# Shaping a minibinder for a MerR family regulator

How can a small protein cover a surface where oily and charged groups sit side by side? This site, on a MerR family transcriptional regulator from Pseudomonadota, mixes tyrosines and leucines with acids, bases and exposed backbone. Burying nonpolar groups generally pays, but polar groups stripped of water need new partners.

Target sequence: MKIGQVSKKTDFSVQTIRYYETQNLIKSAGRTEGNFRVYDSKVIDQLEFIKHCRHLDLSLSDIKRINELRDNPNAVCEEVNELINDQVKLVKIKMKELRHLKIQLEALTDSCSNNQKVGDCGIIKSLQECDC

Starting design, a helical minibinder of 87 residues: SALADAQSAVAAVRTVPPDERLWMIEIAVTMMEQAAASARRHGGRRDRRQVRRAIRRMRRILNRFLRNESGLQPDRIRRLLRALARQ

Co-folded model of the target and the binder:
């Protein structure tokens, strides 16, 4: 498969696939006689794995470390568990931030009716003050 | 060159789909670290100056993303800013 087919199959942009290769997150399988890179099913599987890790908001360095652990079946799971637990902590912090945002937005929707003029709107006044 | 590749990744941040931007930023920062290490080991004054200029541009981009915190993880961006400051 050429890079355009990989892009369609995985929904990664061609630019992102190229940069993942520069970072050794994926490897091409070889080149054609015309010197075009070719990719096999291993690259598809690896890009889908990266997509799942990204859905969990894991960093590039986390994904590289998990790849190293996947290639060494004798490795212990403690380091993987630590990576995941650290991500749980980050998610908990983000949930608190989203909860505060939800409360702020709800208060704003209660401060203005749809028929008020913008000059009288509590939403506009509150945004100008910023209580972050 | 490592610097040229890092600069290309920085430019690509705006052209990739929005849901790929954090990953492109992480790639660009990693490539910048590689360029800085190369400039320290093998580069002259011009190479180190070019790397410092590129790092300053990248820090401005990351600070803009922190101001617009929606859809991004600010702790991850703060870690990337610290990594650039060490260069």
């Amino acid at each position: 498969m050429k890079i355009g087919q990989v892009s369609k199959k995985t929904d990664f942009s061609v630019q992102t696939i190229r940069y993942y290769e520069t970072q050794n997150l994926i490897k091409s399988a070889g080149r054609t006689e015309g010197n075009f890179r070719v990719y096999d099913s291993k690259v598809i599987d690896q890009l889908e794995f990266i997509k799942h890790c990204r859905h969990l908001d894991l960093s590039l360095s986390d994904i590289k470390r998990i790849n190293e652990l996947r290639d060494n079946p004798n490795a212990v799971c403690e380091e993987v568990n630590e990576l995941i637990n650290d991500q749980v902590k980050l998610v908990k912090i983000k949930m608190k931030e989203l909860r505060h945002l939800k409360i702020q937005l709800e208060a704003l929707t209660d401060s203005c009716s749809n028929n008020q003029k913008v000059g009288d709107c509590g939403i506009i006044k509150s945004l100008q003050e910023c209580d972050c | 060159s490592a610097l040229a590749d890092a600069q290309s990744a920085v430019a690509a941040v705006r052209t990739v789909p929005p849901d790929e931007r954090l990953w492109m930023i992480e790639i660009a920062v990693t490539m910048m670290e590689q360029a800085a290490a190369s400039a320290r080991r093998h580069g002259g004054r011009r190479d180190r100056r070019q790397v410092r200029r590129a790092i300053r541009r990248m820090r401005r981009i990351l600070n803009r993303f922190l101001r617009n915190e929606s859809g991004l993880q600010p702790d991850r961006i703060r870690r990337l800013l610290r990594a650039l400051a060490r260069q």

All structures and binding effects here are computed, not measured. Target residues are always identified as such, and all others belong to the binder.

## 1. Variant R76→Q

Problem: R76, in helix 4, rests against target D57 and hydrogen-bonds to its backbone. Is R76→Q predicted to be an improvement or a regression over the starting design?

Solution: A regression, so R76 stays. The variant has no reliable modelled placement. Glutamine may lack the reach or positive charge that suits this acidic spot.

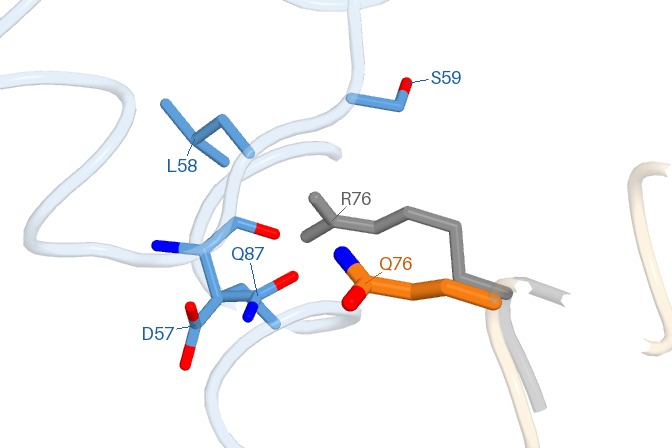
R76→Q overlaid on the earlier pose near target D57, with the old side chain gray, the new one orange and target residues blue. The close-ups each come from a single predicted structure, whose polar contacts are dashed; only those that persist from model to model count as bonds in the text.

## 2. Variant W23→D

Problem: W23, in helix 2, lies against target R54, L58, S59, L60 and I63. Would W23→D be worth keeping?

Solution: Yes, predicted binding improves greatly, making this the best design so far. D23 forms a salt bridge with target R54, hydrogen-bonds to target Y20 and still touches target L60. Despite the nearby leucines, this spot seems to favor a small acid that satisfies its polar groups. A12 and P17 also gain contacts, with target Y19 and S13 respectively.

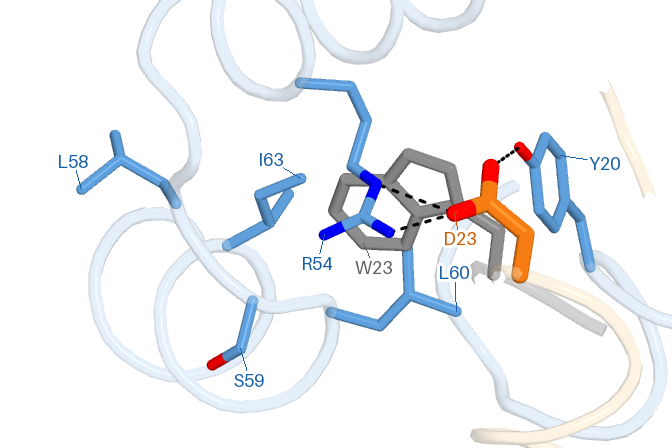
W23→D with target Y20, R54 and L60.

## 3. Variant T15→D, L22→M, E26→S, I27→V

Problem: T15, in helix 1, hydrogen-bonds to target Q15. In helix 2, L22 grazes target R54, E26 pairs with that arginine and target L60's backbone, and I27 contacts target Y19, Y20, Q23 and L60. Are these replacements favorable or unfavorable?

Solution: Strongly unfavorable in the prediction, and none is kept. No dependable pose emerges. Shortening E26 and I27 could cost both charge pairing and packing, but no replacement is tested alone.

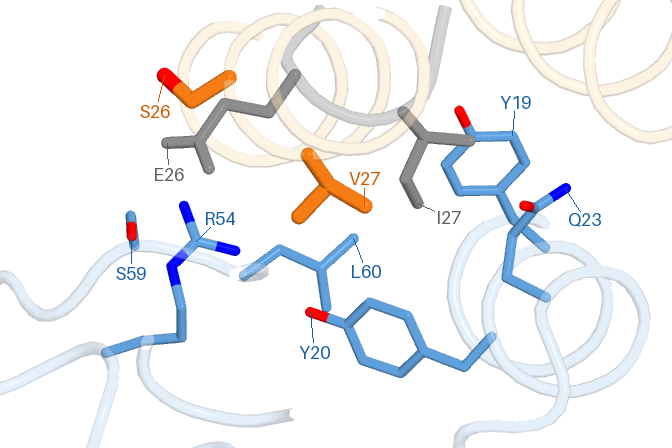
I27→V and E26→S with target Y19, Y20, R54 and L60.

## 4. Variant T30→W, Q34→T

Problem: In helix 2, T30 only brushes target Q23, and Q34 has no lasting contact. What is the binding outcome of replacing both?

Solution: Improved predicted binding, and both carry forward. W30 spreads across target Q23, L60, S61 and K64, while E26 gains hydrogen bonds to target S61, and Q73 to target D57. The broad ring may help, though its effect cannot be separated from that of T34, which makes no steady contact.

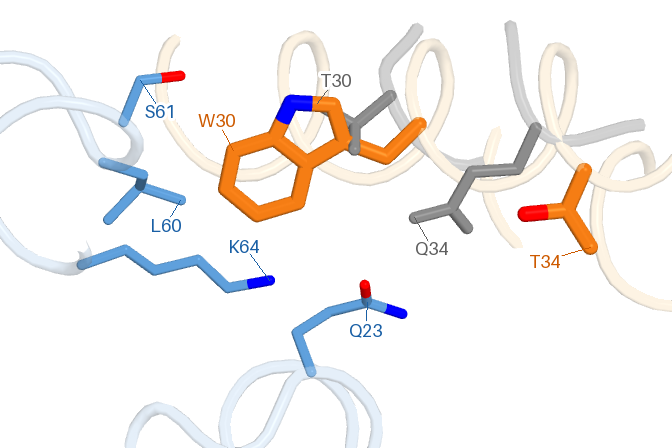
T30→W and Q34→T with target Q23, L60, S61 and K64.

## 5. Variant M24→L, F65→H

Problem: M24, in helix 2, leans on target Y19, while F65, in helix 3, has no regular target partner. Are M24→L and F65→H deleterious to binding?

Solution: No, the pair is predicted to be neutral, and it is not adopted. L24 touches target T16 as well as Y19, and H65 stays unengaged. Losses elsewhere, including T15's hydrogen bond to target Q15, may offset the gains.

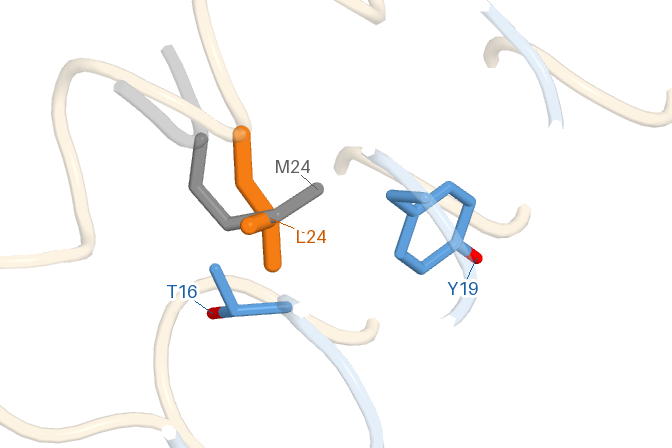
M24→L with target T16 and Y19.

## 6. Variant M24→L, Q73→N

Problem: M24 contacts target Y19, and Q73, in helix 4, touches and hydrogen-bonds to target D57. Does this pair of replacements help, hurt or make no difference?

Solution: It makes little predicted difference and is set aside. L24 again reaches target T16, and the shorter N73 keeps the bond to target D57. D75 gains a salt bridge to target K94 while T15, P17 and I27 lose contacts, suggesting an even trade.

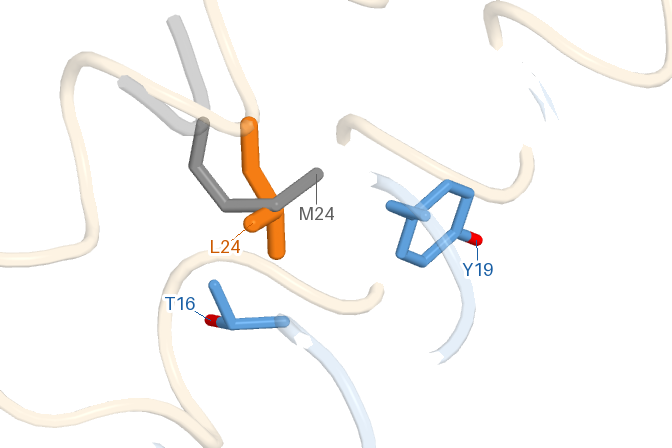
M24→L beside target T16 and Y19.

## 7. Variant S8→D, M24→L, W30→S, L72→I

Problem: S8, in helix 1, skims target Y19, on which M24 rests. W30 covers target Q23, L60, S61 and K64, and L72, in helix 4, has no stable contact. Is this variant an improvement or a regression over the best design so far?

Solution: A large predicted regression, and it is dropped. D8 still skims target Y19, L24 adds target T16 and I72 remains free. S30 loses the ring's contacts, and E26 its bonds to target S61. Those losses may contribute, but the other replacements could matter as much.

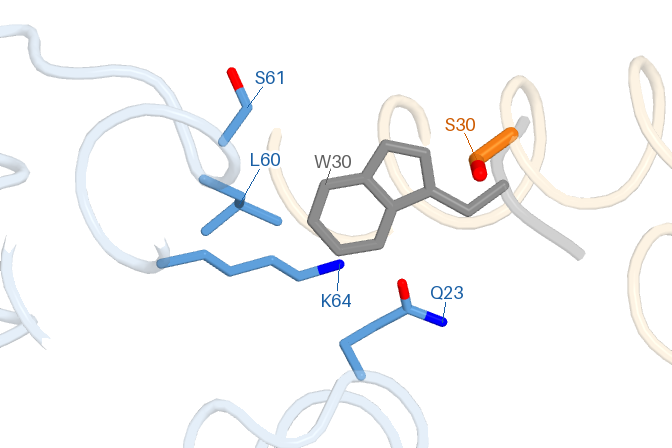
W30→S with target Q23, L60, S61 and K64.

## 8. Variant T15→S, Q73→N

Problem: T15 hydrogen-bonds to target Q15, and Q73 to target D57. Would these smaller relatives be worth keeping?

Solution: No, predicted binding declines. Both hydrogen bonds survive, but N73 no longer nestles against target D57, and P17 loses target S13. Preserving a polar group may not be enough when the surrounding fit loosens.

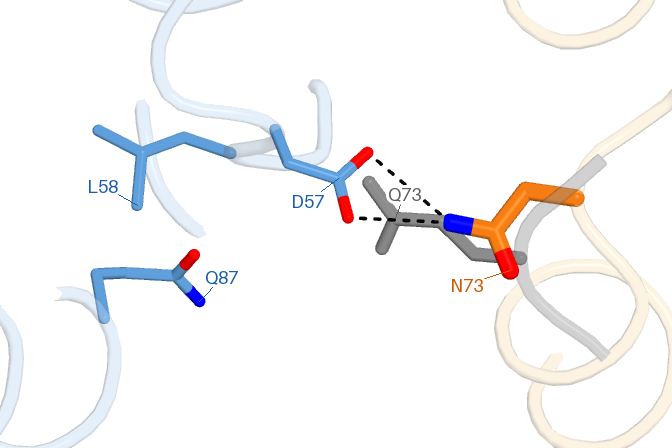
Q73→N with target D57, L58 and Q87.

## 9. Variant Q73→N

Problem: Q73 lies against target D57 and hydrogen-bonds to it. Is Q73→N alone favorable or unfavorable?

Solution: Strongly unfavorable for computed binding, so Q73 stays. N73 hardly reaches target D57, while P17 loses target S13 and R76 loses target S59. Shorter reach is a plausible cause, but the same replacement is tolerated alongside M24→L, so its cost appears to depend on context.

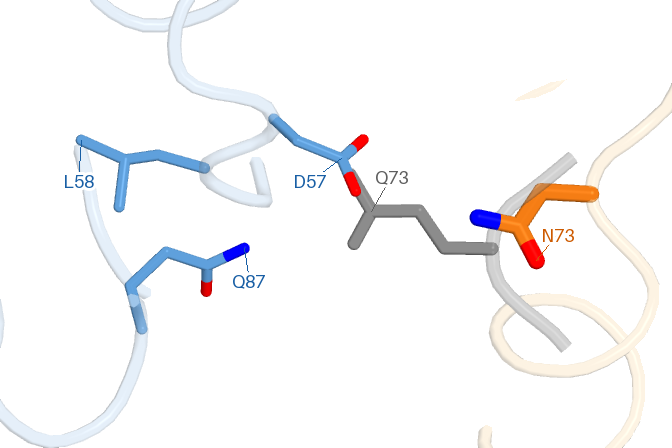
Q73→N beside target D57, L58 and Q87.

## 10. Variant E20→T, Q73→H

Problem: E20, in helix 2, contacts target F12 and hydrogen-bonds to target S13 and T16, including the serine's backbone. Q73 engages target D57. How does binding fare with both replaced?

Solution: It is predicted to be severely impaired, and neither replacement is kept. The variant finds no trustworthy placement. Threonine probably cannot reproduce glutamate's hydrogen bonds, although H73 may share responsibility.

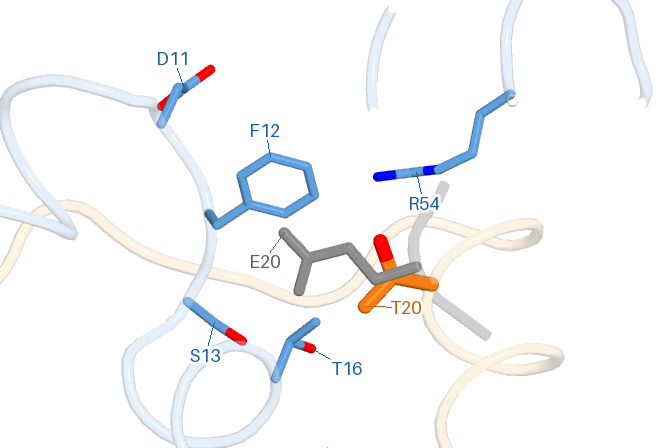
E20→T overlaid on the earlier pose near target F12, S13 and T16.

## 11. Variant D19→R, M24→L, Q73→N, L80→Q

Problem: D19, in helix 2, hydrogen-bonds through its backbone to target R54. M24 touches target Y19, Q73 engages target D57, and L80, in helix 4, has no steady partner. Is this combination deleterious?

Solution: No, it is predicted to be advantageous, and all four carry forward. R19 forms a salt bridge with target D11 and hydrogen-bonds to its backbone. L24 adds target T16, N73 shifts to target S59, and Q80 stays free. E26 also pairs with target R54, and L72's backbone bonds to target D57. Matching arginine to an acidic loop is a plausible explanation, though it is not isolated.

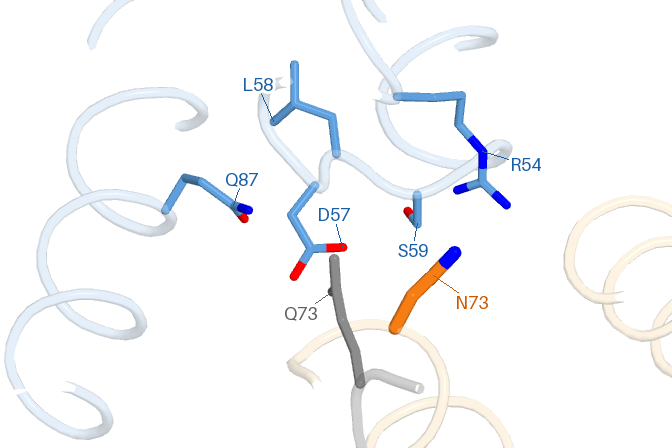
Q73→N with target D57, L58 and S59.

## 12. Variant V16→A

Problem: V16, in the loop after helix 1, sits against target Q15. Does V16→A help, hurt or leave binding unchanged?

Solution: Predicted binding is about unchanged, and V16 stays. A16 scarcely touches target Q15, but A12 now contacts that residue, perhaps compensating.

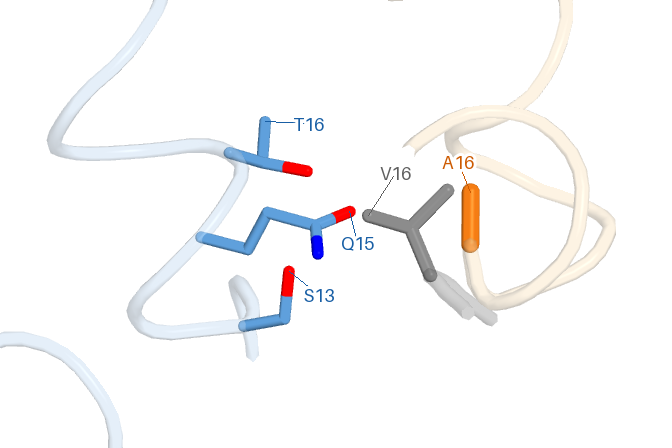
V16→A with target S13, Q15 and T16.

## 13. Variant P17→Y, N73→L

Problem: The loop residue P17 touches target S13, and N73 touches target S59. Is this variant an improvement or a regression?

Solution: A large predicted regression with no credible pose, so it is discarded. Removing proline may loosen the loop, and leucine may suit its polar surroundings poorly.

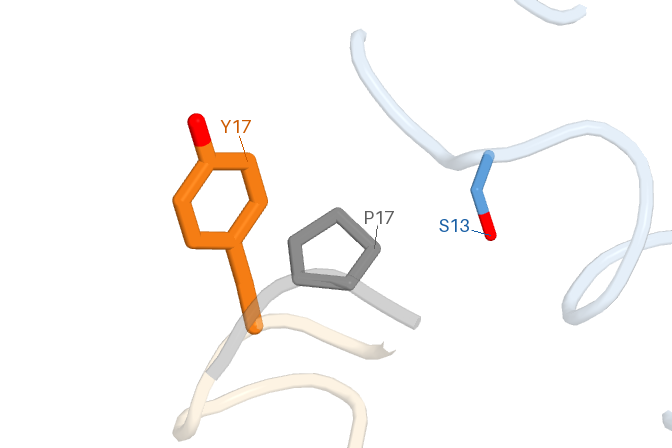
P17→Y overlaid on the earlier pose near target S13.

## 14. Variant A12→Y, E20→H

Problem: A12, in helix 1, fits against target Y19, while E20 engages target F12, S13 and T16. Would these ring-bearing replacements be worth keeping?

Solution: No, predicted binding declines sharply, and the placement becomes uncertain. Y12 may crowd target Y19, and histidine, like threonine, probably cannot stand in for E20's carboxylate.

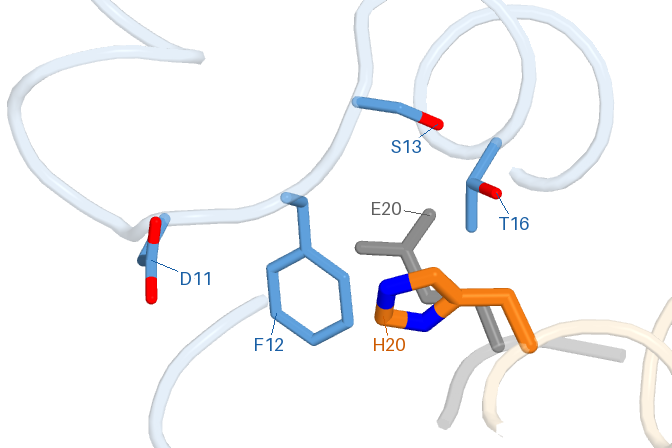
E20→H overlaid on the earlier pose near target F12, S13 and T16.

## 15. Variant E20→Y, E26→K, I27→V, L72→V

Problem: E20 bonds to target S13 and T16, and E26 to target R54 and the backbone of target L60 and S61. I27 contacts target Y19, Y20, Q23 and L60, while L72 meets target D57 and L90. Is replacing them favorable or unfavorable?

Solution: Highly unfavorable for predicted binding, and nothing is kept. No reliable complex is modelled. Lysine may repel target R54, and tyrosine may disrupt E20's hydrogen-bond network, but the causes cannot be separated.

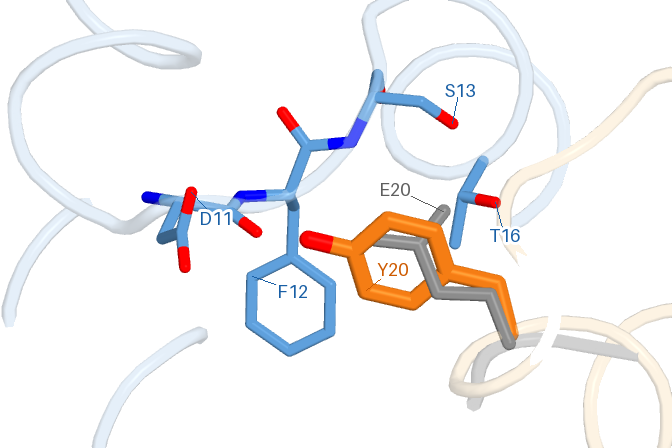
E20→Y overlaid on the earlier pose near target F12, S13 and T16.

## 16. Variant A9→E, V16→I

Problem: A9, in helix 1, touches target Y19 and offers it a backbone hydrogen bond. V16 contacts target Q15. What is the outcome of enlarging both?

Solution: Greatly impaired predicted binding, so both stay as they are. Without a dependable pose the cause is uncertain, though a long, charged glutamate may not fit so close to target Y19.

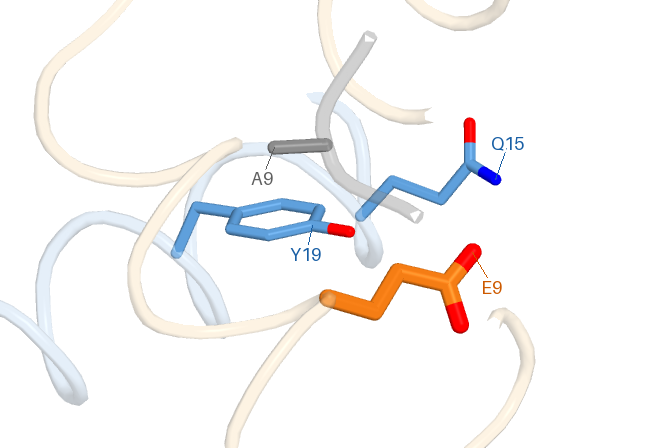
A9→E overlaid on the earlier pose near target Q15 and Y19.

## 17. Variant D23→F, N73→R

Problem: D23 links target Y20 and R54 and touches target L60, while N73 rests on target S59. Is this pair of replacements deleterious?

Solution: Yes, severely so in the prediction, and it is rejected. No convincing placement remains. Phenylalanine cannot make aspartate's polar bonds, which fits tryptophan's poorer showing here, though R73 may also contribute.

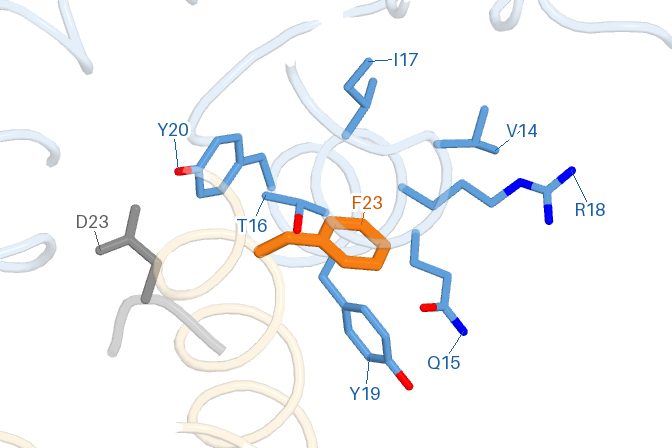
D23→F overlaid on the earlier pose with target T16, Y19 and Y20.

## 18. Variant A12→S, R19→M, L22→A, E26→L

Problem: A12 touches target Y19, R19 pairs with target D11, and L22 grazes target R54. E26 bonds to that arginine and the backbone of target L60 and S61. Does this set help, hurt or make no difference?

Solution: It hurts predicted binding greatly and is dropped. The pose is unresolved, but methionine and leucine cannot form the salt bridges of R19 and E26, a likely part of the loss.

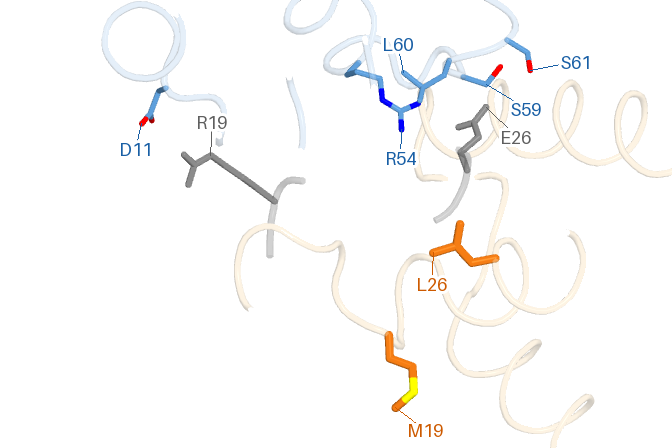
E26→L and R19→M overlaid on the earlier pose near target D11, R54, L60 and S61.

## 19. Variant W30→T, P74→A

Problem: W30 covers target Q23, L60 and S61, hydrogen-bonding to the serine. P74, in helix 4, has no lasting contact. Is this variant an improvement or a regression?

Solution: A predicted improvement, and both replacements are kept. T30 only brushes target Q23, A74 stays unengaged, and R76 moves near the like-charged target R54, so the contacts do not explain the gain. Removing proline might steady helix 4, and the tryptophan appears dispensable in this setting.

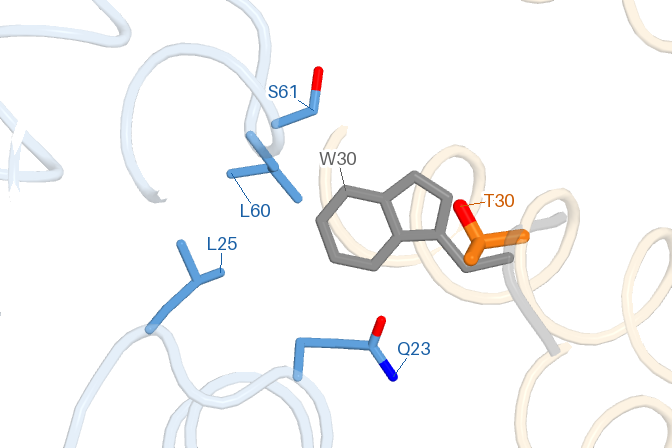
W30→T with target Q23, L60 and S61.

## What does this target want from a binder?

Variant 19 is the overall best, with a confidently modelled interface and far better predicted binding than the start. It carries D19→R, W23→D, M24→L, Q34→T, Q73→N, P74→A and L80→Q.

Final sequence: SALADAQSAVAAVRTVPPRERLDLIEIAVTMMETAAASARRHGGRRDRRQVRRAIRRMRRILNRFLRNESGLNADRIRRQLRALARQ

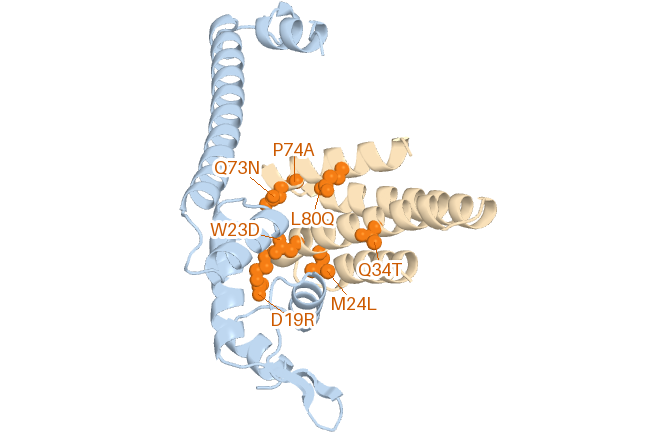
The final complex, with the target pale blue, the binder pale orange and side chains that differ from the start as orange spheres.

The predictions favor well-placed acids along helix 2. The clearest case is D23, a large gain on its own, which meets target R54 and Y20. E20 hydrogen-bonds to target S13 and T16, and E26 joins target R54 to target L60's backbone. Every variant replacing either glutamate fares far worse, although always with other replacements present. Nearby, the basic R19 complements target D11.

Around target Y19, the models favor small side chains at binder positions 9 and 12, and nonpolar ones at 24, 27 and 31. In helix 4, L72 meets target L90, N73 bonds to the backbone of target D57 and L58, and D75 pairs with target K94. Position 16 tolerates alanine, while the best choices at 30 and 73 seem to depend on the rest of the design.

The predictions argue against aromatic residues at 23 and glutamine at 76 and, less directly, against removing the glutamates at 20 and 26 or adding bulk at 9 and 12.